Fitting an antibody to a strand-rich face of MORN repeat-containing protein 1

The site on this chordate protein posed a mixed chemical problem. Its strands displayed aromatic rings and aliphatic side chains among acids and bases, so a binder had to cover greasy surface without leaving nearby charges buried and unpaired. All structures here were modelled, and every effect comes from a computed assessment of the interface, with nothing measured.

The target sequence was: MEVAKQNYYVGETSNQLRDGYGVYYYANRFFRYEGDWVKGKKHGHGKLLMKDGSYYEGEFKDGEIDGHGFRKWEATGDNYSGEFLKGEMHGHGVMNYADGSQYRGEFDHNQRHGTGVLTDRGGNEYEGAWYKNKKHGQGVQTFL

The starting antibody Fv was: VH: EVQLVESGGGLIQPGGSLRLSCAASGLFPFAFKMSWVRQAPGKGLEWVSVIRLNRSAKYADSVKGRFTISRDNSKNTLYLQMNSLRAEDTAVYYCARHMIGDDSWGQGTLVTVSS VL: DIQMTQSPSSLSASVGDRVTITCQASQDIYYLVNWYQQKPGKAPKLLIYDADSLYTGVPSRFSGSGSGTDFTFTISSLQPEDIATYYCQQSIINPTTFGQGTRLEIK

Here is the predicted structure of the unmutated complex.
């Protein structure tokens, strides 16, 4: 069995900190980050790749996924484009589900929340309120 | 899925100039690194140049001083300005989008430098 | 600059054979090698990245291994559609460099 590898950085530095553009290879080889760095922290635009092919590409702030971006989950086949806060879907975004359905609307803590539109594969829509991923309160169902 | 399309290749005399373009489309079509890689007829792949999002660039020694890579991020277009062309610059020129675990190449555009 | 030396330069094998191609770097590049397949008239396609990671959509008969300076690319059971030229590439520093290629043919 090979002993775990060390973390490794290929890129620009300033004052002995990662700063500018670079690729960071994590010792467990599950994560790899390519992108912008400021004072040793992921900051600006970057891509975080996981070994299963899942990834996030978009904005980072102070080492965290934050701002506008795109995330793909390889295990489910789902993807999301929109706002993130501290690593979570938060704000406005579009989730494309592997089953062909799509949600466009608000998210909070990775959950459909607030106002949004769910369109299924057949084109049927629900537009209305959402709470913790569930249809909630008032809404309009349109059948095709 | 990112799609890259090169254009601007053709026949040129030694000492001439050409500008290659690479249009990128799809979801997140432009990456931190965009590159040009060339392949002379019957030969292997040769890296030519790379440009990053901040527009910093690097060149192979064989083209340094003659070629200039640039990018227009608002148009998702990569350019290669080739000056003082030589017969040994004859090749298919590929543009490529490189990201860790993600790699996209165009179909290539042929540049022929001949009298 | 890092030199990438590929071996063999050409190879002929039968359908079903195990095929092995090697690549040696002129200095330690950790596991930062990619393997590309290029069919005539087409752009290269990434098969393996980081020495041993299979790129999305690539058949499992393709594999890679190695670290440091010595790397191996393997096709476990050669198929007719695997006729191509194969390239290794170091991805640790600019200029990123390719091996000279291995042309693979079917007997």

Binder residues carry HC or LC for the heavy or light chain, numbered sequentially along each; all other residues belong to the target. Each design was compared with the parent sequence, the best one up to that point.

With asparagine in place of HC Phe28 and leucine in place of LC Asp50, predicted binding was about unchanged. The asparagine still lay against Phe70. The leucine gave up a salt bridge to Arg32 but kept the backbone hydrogen bond to Arg29 and packed against that residue. The pose shifted, and new contacts elsewhere may have offset the losses. Neither swap was kept.

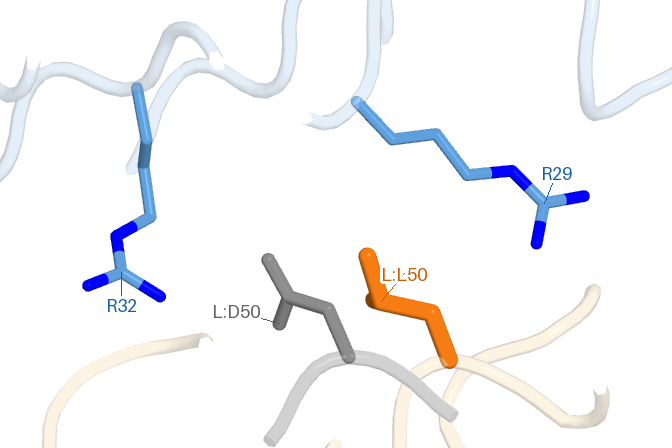
Leucine in place of LC Asp50 near Arg29 and Arg32, with the old side chain gray, the new one orange and target residues blue. In every panel, a dashed line is a polar contact in that particular model; the description keeps to bonds found in a majority of the models.

Threonine in place of HC Met99, together with valine in place of LC Ile92, gave a design predicted to bind better. The methionine had rested on Glu34 and Lys47, whereas the threonine both packed against Lys47 and hydrogen-bonded to it. The valine only grazed Val10, where isoleucine had covered Tyr8 and Val10. A small polar residue plausibly suited the charged patch, though the swaps were not separated. This became the parent sequence.

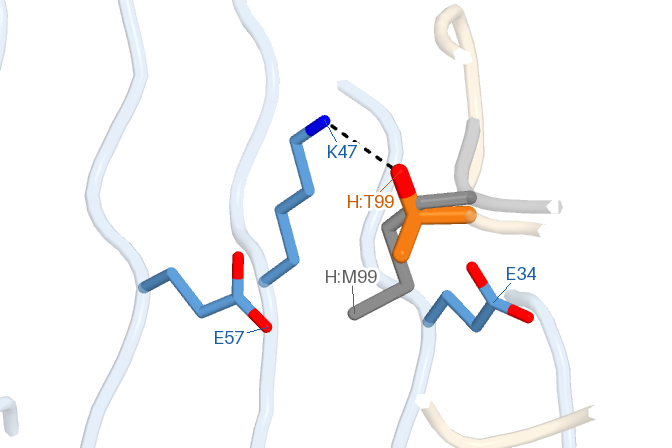
Threonine in place of HC Met99, with Glu34, Lys47 and Glu57.

Putting tyrosine in place of both HC Phe28 and HC Phe32 made predicted binding worse. HC Tyr28 held Glu57 and Phe70 but left His45 and Gly69. HC Tyr32 gained a hydrogen bond to Asp36 while losing Glu34 and Gly46, and the salt bridge from HC Arg97 to Glu57 disappeared. The added hydroxyls may have displaced the rings, and the pair was dropped.

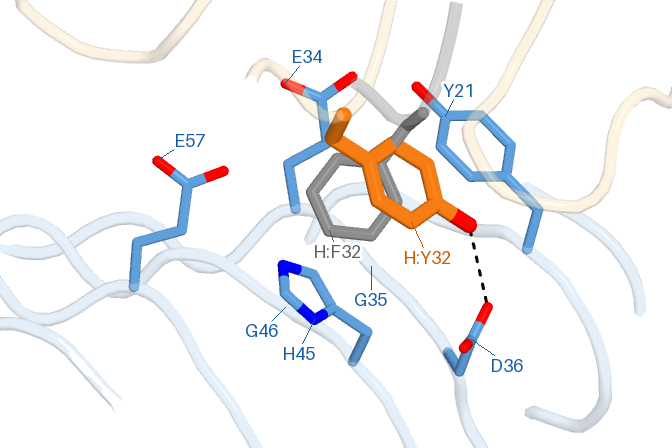
Tyrosine in place of HC Phe32, with Tyr21, Glu34, Gly35, Asp36, His45, Gly46 and Glu57.

A design with proline in place of HC Phe28 was predicted to bind about as well as the parent sequence. Proline retained only Phe70, but HC Pro29 joined it there and HC Phe32 made a backbone hydrogen bond to Glu57. The loop appeared to compensate for the missing ring. The parent sequence stood.

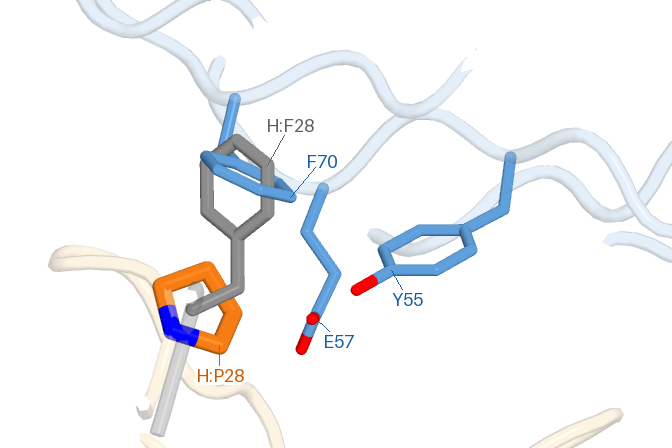
Proline in place of HC Phe28 near Tyr55, Glu57 and Phe70, with the old binder laid onto the new pose.

Tryptophan in place of HC Leu53 and leucine in place of LC Asn94 left predicted binding essentially level. HC Leu53 had made no steady contact, and the indole spread across Tyr21, Gly35, Asp36 and His45. However, HC Phe32 lost Tyr21 and Gly35, suggesting that one ring had taken surface from another. Neither residue at LC position 94 engaged the target consistently. The swaps were set aside.

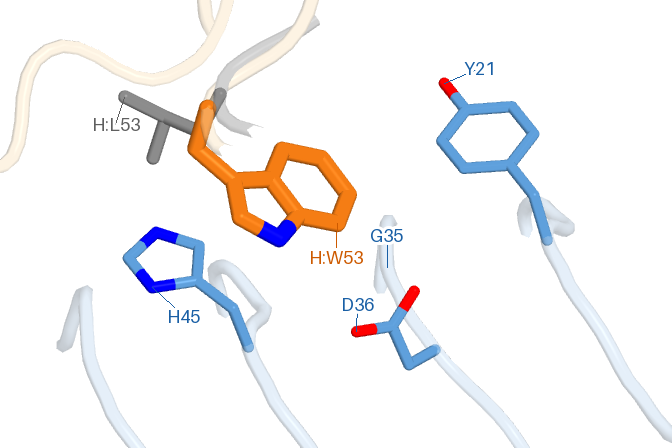
Tryptophan in place of HC Leu53 near Tyr21, Gly35, Asp36 and His45, with the old binder laid onto the new pose.

With tyrosine in place of both HC Ile100 and LC Leu32, the antibody was predicted to bind far worse, and the model could not place it reliably. The isoleucine had nestled among Arg32, Tyr33, Glu34, Lys47 and Leu49, with backbone hydrogen bonds to Glu34 and Lys47. The leucine had touched Tyr25. Either new ring may have been too bulky, and both were discarded.

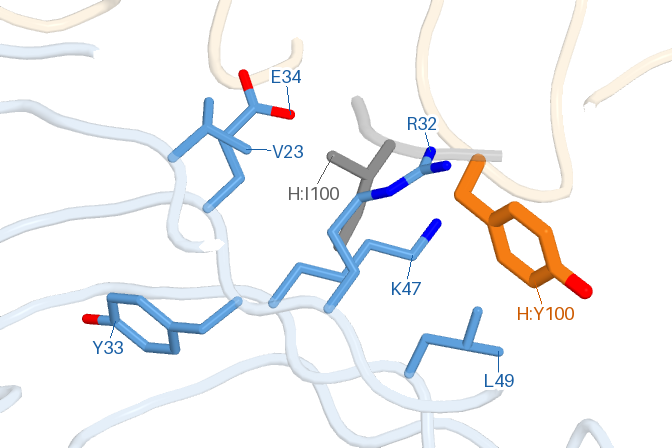
Tyrosine in place of HC Ile100, with Val23, Arg32, Tyr33, Glu34, Lys47 and Leu49.

Glutamine in place of LC Tyr49 and tyrosine in place of LC Asp52 were together predicted to bind worse. The framework tyrosine had only brushed Arg32 and Leu49, and glutamine brushed Arg32 alone. LC Asp52 had formed a salt bridge with Arg29, which tyrosine replaced with packing. Losing that charge pair seemed the likelier cost, and neither swap was retained.

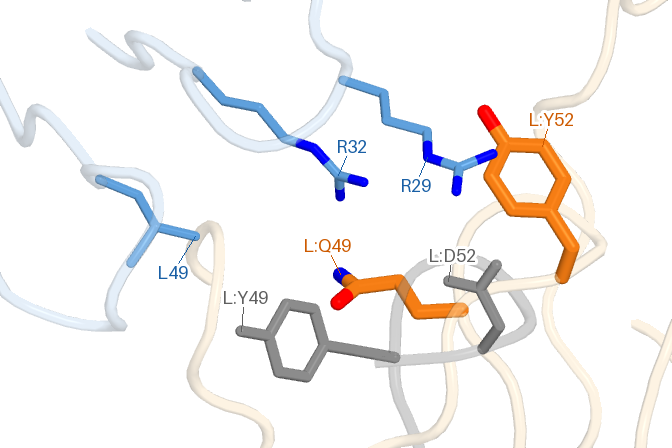
Tyrosine in place of LC Asp52 and glutamine in place of LC Tyr49, with Arg29, Arg32 and Leu49.

For threonine in place of HC Ile100 with serine in place of LC Asp50, the prediction was far worse binding. No dependable pose emerged. Threonine offered less nonpolar surface to Leu49 and its neighbours, and serine could not supply the salt bridge to Arg32. Since leucine at LC position 50 had been tolerated in the earlier background, suspicion leaned toward the isoleucine's loss. The design was rejected.

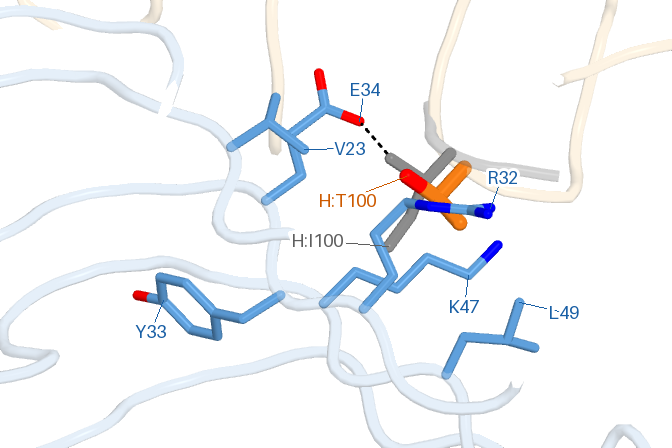
Threonine in place of HC Ile100, with Val23, Arg32, Tyr33, Glu34, Lys47 and Leu49.

Aspartate in place of HC Arg52 and asparagine in place of LC Asp50 produced a design predicted to bind far worse. Its placement was also uncertain. The arginine had packed on Tyr21 and paired with Glu12, so reversing its charge could have introduced repulsion, while asparagine removed the charge facing Arg32. Their separate costs were unknown, and the parent sequence remained.

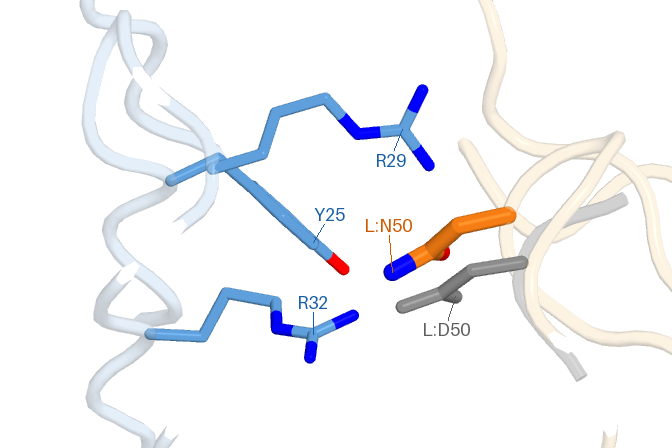
Asparagine in place of LC Asp50, with Tyr25, Arg29 and Arg32.

With glycine in place of LC Leu32 and leucine in place of LC Asn94, the design was predicted to bind far better. Glycine kept only a faint contact with Tyr25, but LC Leu94 reached Tyr21, which the asparagine had not. HC Phe32 gained packing and a backbone hydrogen bond at Glu57, and HC Arg52 paired with Asp36. Because LC Leu94 had earlier found no partner, removing bulk at LC position 32 may have let the antibody settle differently. Both swaps entered the parent sequence.

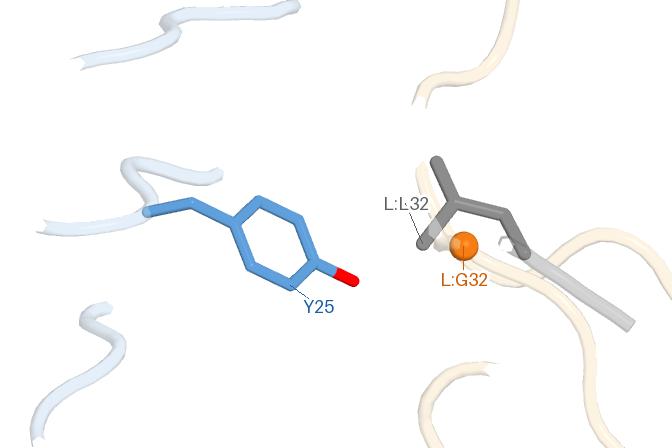
Glycine in place of LC Leu32, with Tyr25.

Histidine in place of HC Arg52, combined with glutamate in place of LC Asp52, made predicted binding far worse. The histidine touched His45, abandoning Tyr21 and the salt bridge to Asp36, and HC Phe32 lost Tyr21, Glu34 and Gly35. The glutamate still paired with Arg29, though no longer with Lys51. As with aspartate, removing the long cation looked costly. Neither swap was carried forward.

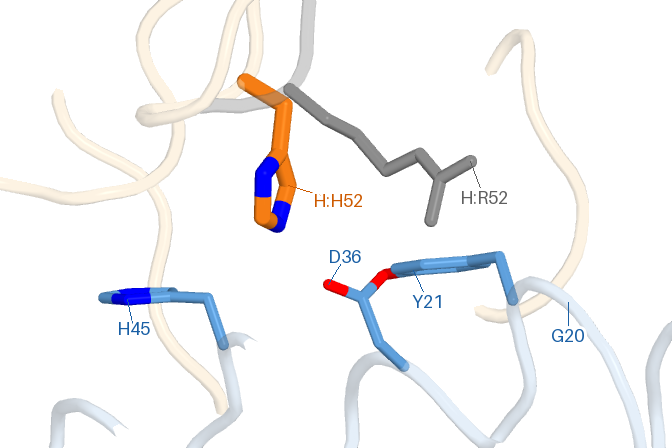
Histidine in place of HC Arg52, with Gly20, Tyr21, Asp36 and His45.

A design carrying tyrosine in place of HC Ile100 and leucine in place of LC Tyr49 was predicted to bind far worse. HC Tyr100 kept Leu49 but moved toward Tyr55, giving up the backbone hydrogen bonds to Glu34 and Lys47. The new LC leucine lost the old ring's contact with the target's Leu49, and HC Phe32 and HC Lys33 both left Tyr21. The tyrosine probably did not fit the isoleucine's niche. The pair was discarded.

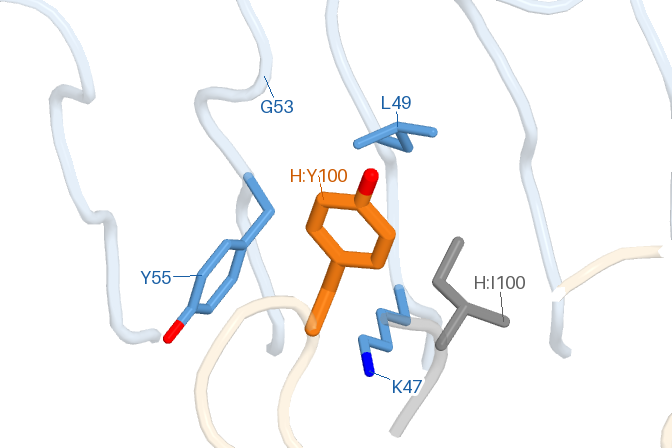
Tyrosine in place of HC Ile100 near Lys47, Leu49, Gly53 and Tyr55, with the old binder laid onto the new pose.

Tryptophan in place of HC Leu53, on its own, was predicted to bind better. Leucine had simply packed on His45; tryptophan added a hydrogen bond to it. HC Phe32 gained Lys47 and this time kept Tyr21 and Gly35, so the two rings seemed to cooperate in this background. The swap joined the parent sequence.

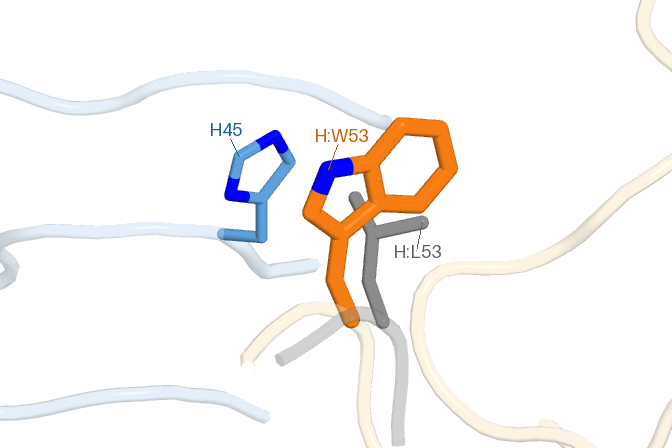
Tryptophan in place of HC Leu53, with His45.

Proline in place of HC Phe28 with lysine in place of LC Ile93 led to far worse predicted binding. Proline kept Phe70 but lost Glu57, and lysine scarcely reached Val10, on which isoleucine had packed. HC Leu27 left Phe70 and HC Lys33 left Tyr21. New contacts from HC Pro29 and HC Phe30 evidently did not compensate, and the design was dropped.

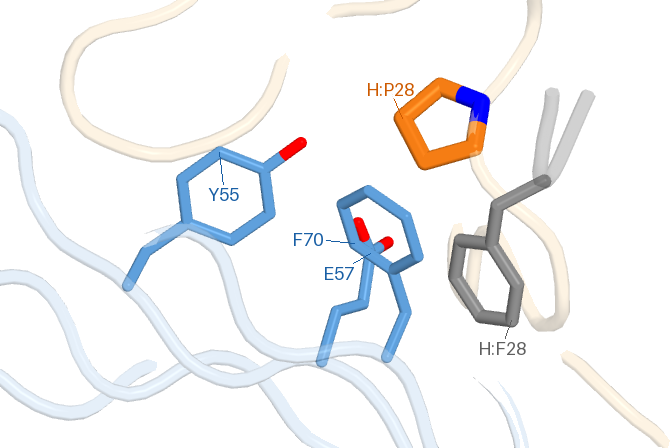
Proline in place of HC Phe28, with Tyr55, Glu57 and Phe70.

When proline in place of HC Phe28 was paired with isoleucine in place of HC Ala31, the design was predicted to bind far worse. Proline again held only Phe70, and the isoleucine, like alanine, merely skimmed Glu57. HC Phe32 lost Lys47 and HC Lys33 lost Tyr21, hinting that the extra bulk disturbed the loop. The parent sequence was unchanged.

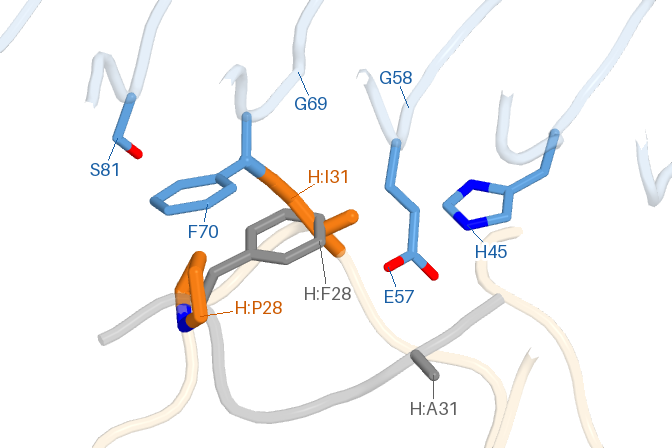
Proline in place of HC Phe28 and isoleucine in place of HC Ala31, with His45, Glu57, Gly58, Gly69, Phe70 and Ser81.

Alone, proline in place of HC Phe28 was predicted to bind worse. Its contact with Glu57 was lost, HC Leu27 came off Phe70, and HC Arg97 sat near the like-charged Lys47. Proline had been neutral earlier, so its cost apparently depended on the background. The milder decline suggested that LC Lys93 and HC Ile31 had each added a penalty. Phenylalanine stayed.

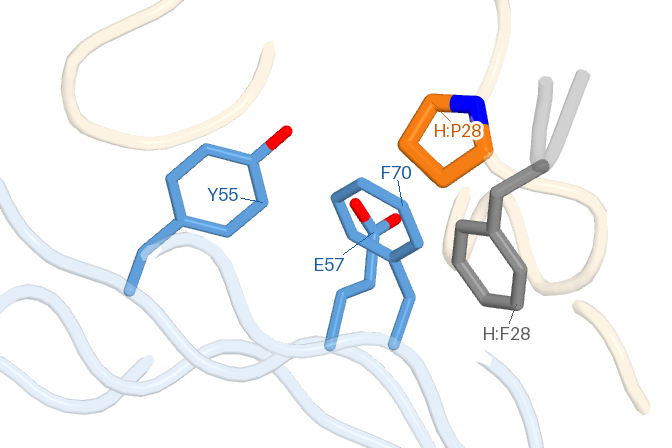
Proline in place of HC Phe28, with Tyr55, Glu57 and Phe70.

With only lysine in place of LC Ile93, predicted binding was far worse. Lysine still packed on Val10, so the local contact did not explain the decline. Elsewhere, HC Arg52 lost Asp36, HC Lys33 lost Tyr21 and HC Phe32 lost Lys47, although HC Asp102 gained a salt bridge to Lys47. A charge beside this nonpolar patch may have unsettled the wider interface. Isoleucine was retained.

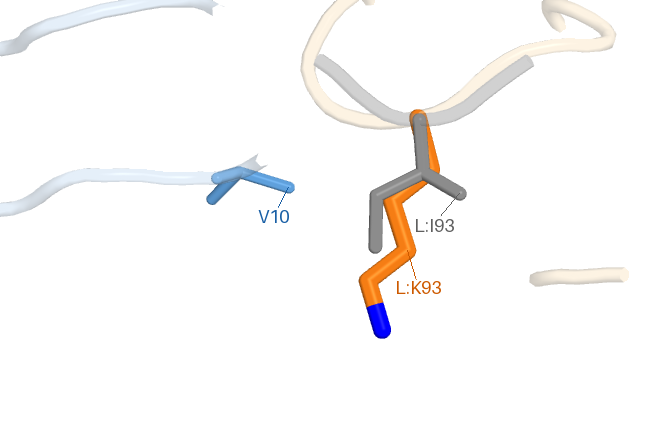
Lysine in place of LC Ile93, with Val10.

The best design carried HC Trp53, HC Thr99, LC Gly32, LC Val92 and LC Leu94. It had a confidently modelled interface and was predicted to bind far better than the starting antibody.

Its sequence was: VH: EVQLVESGGGLIQPGGSLRLSCAASGLFPFAFKMSWVRQAPGKGLEWVSVIRWNRSAKYADSVKGRFTISRDNSKNTLYLQMNSLRAEDTAVYYCARHTIGDDSWGQGTLVTVSS VL: DIQMTQSPSSLSASVGDRVTITCQASQDIYYGVNWYQQKPGKAPKLLIYDADSLYTGVPSRFSGSGSGTDFTFTISSLQPEDIATYYCQQSVILPTTFGQGTRLEIK

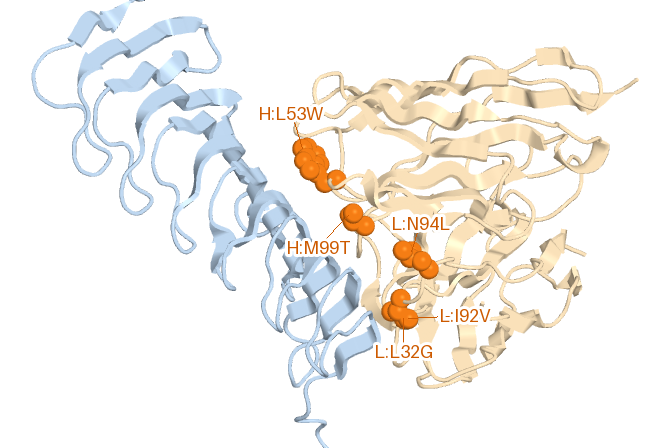
The final complex, with the target pale blue, the binder pale orange and side chains that differ from the start as orange spheres.

The predictions favored aromatic side chains around His45 and Phe70: HC Phe32 lying across Tyr21, Gly35 and Gly46, HC Trp53 hydrogen-bonding to His45, and HC Phe28 on Phe70. They favored branched aliphatic residues at HC Ile100, against Arg32 and Leu49, and at LC Val92, LC Ile93 and LC Leu94, over Val10, Val23, Tyr25 and Tyr21. Small residues suited LC position 32 and HC position 99, where threonine hydrogen-bonded to Lys47, though each arrived with a second swap.

Complementary charges completed the favored interface. HC Lys33, HC Arg52, HC Lys58 and HC Arg97 met Glu34, Asp36, Glu12 and Glu57 respectively, while LC Asp50 and LC Asp52 met Arg32 and Arg29. The clearest things to avoid were lysine at LC position 93 and, in the final background, proline at HC position 28. On the weaker evidence of paired swaps, the predictions also argued against replacing HC Ile100 or HC Arg52, enlarging HC Ala31, or removing the charge at LC position 52.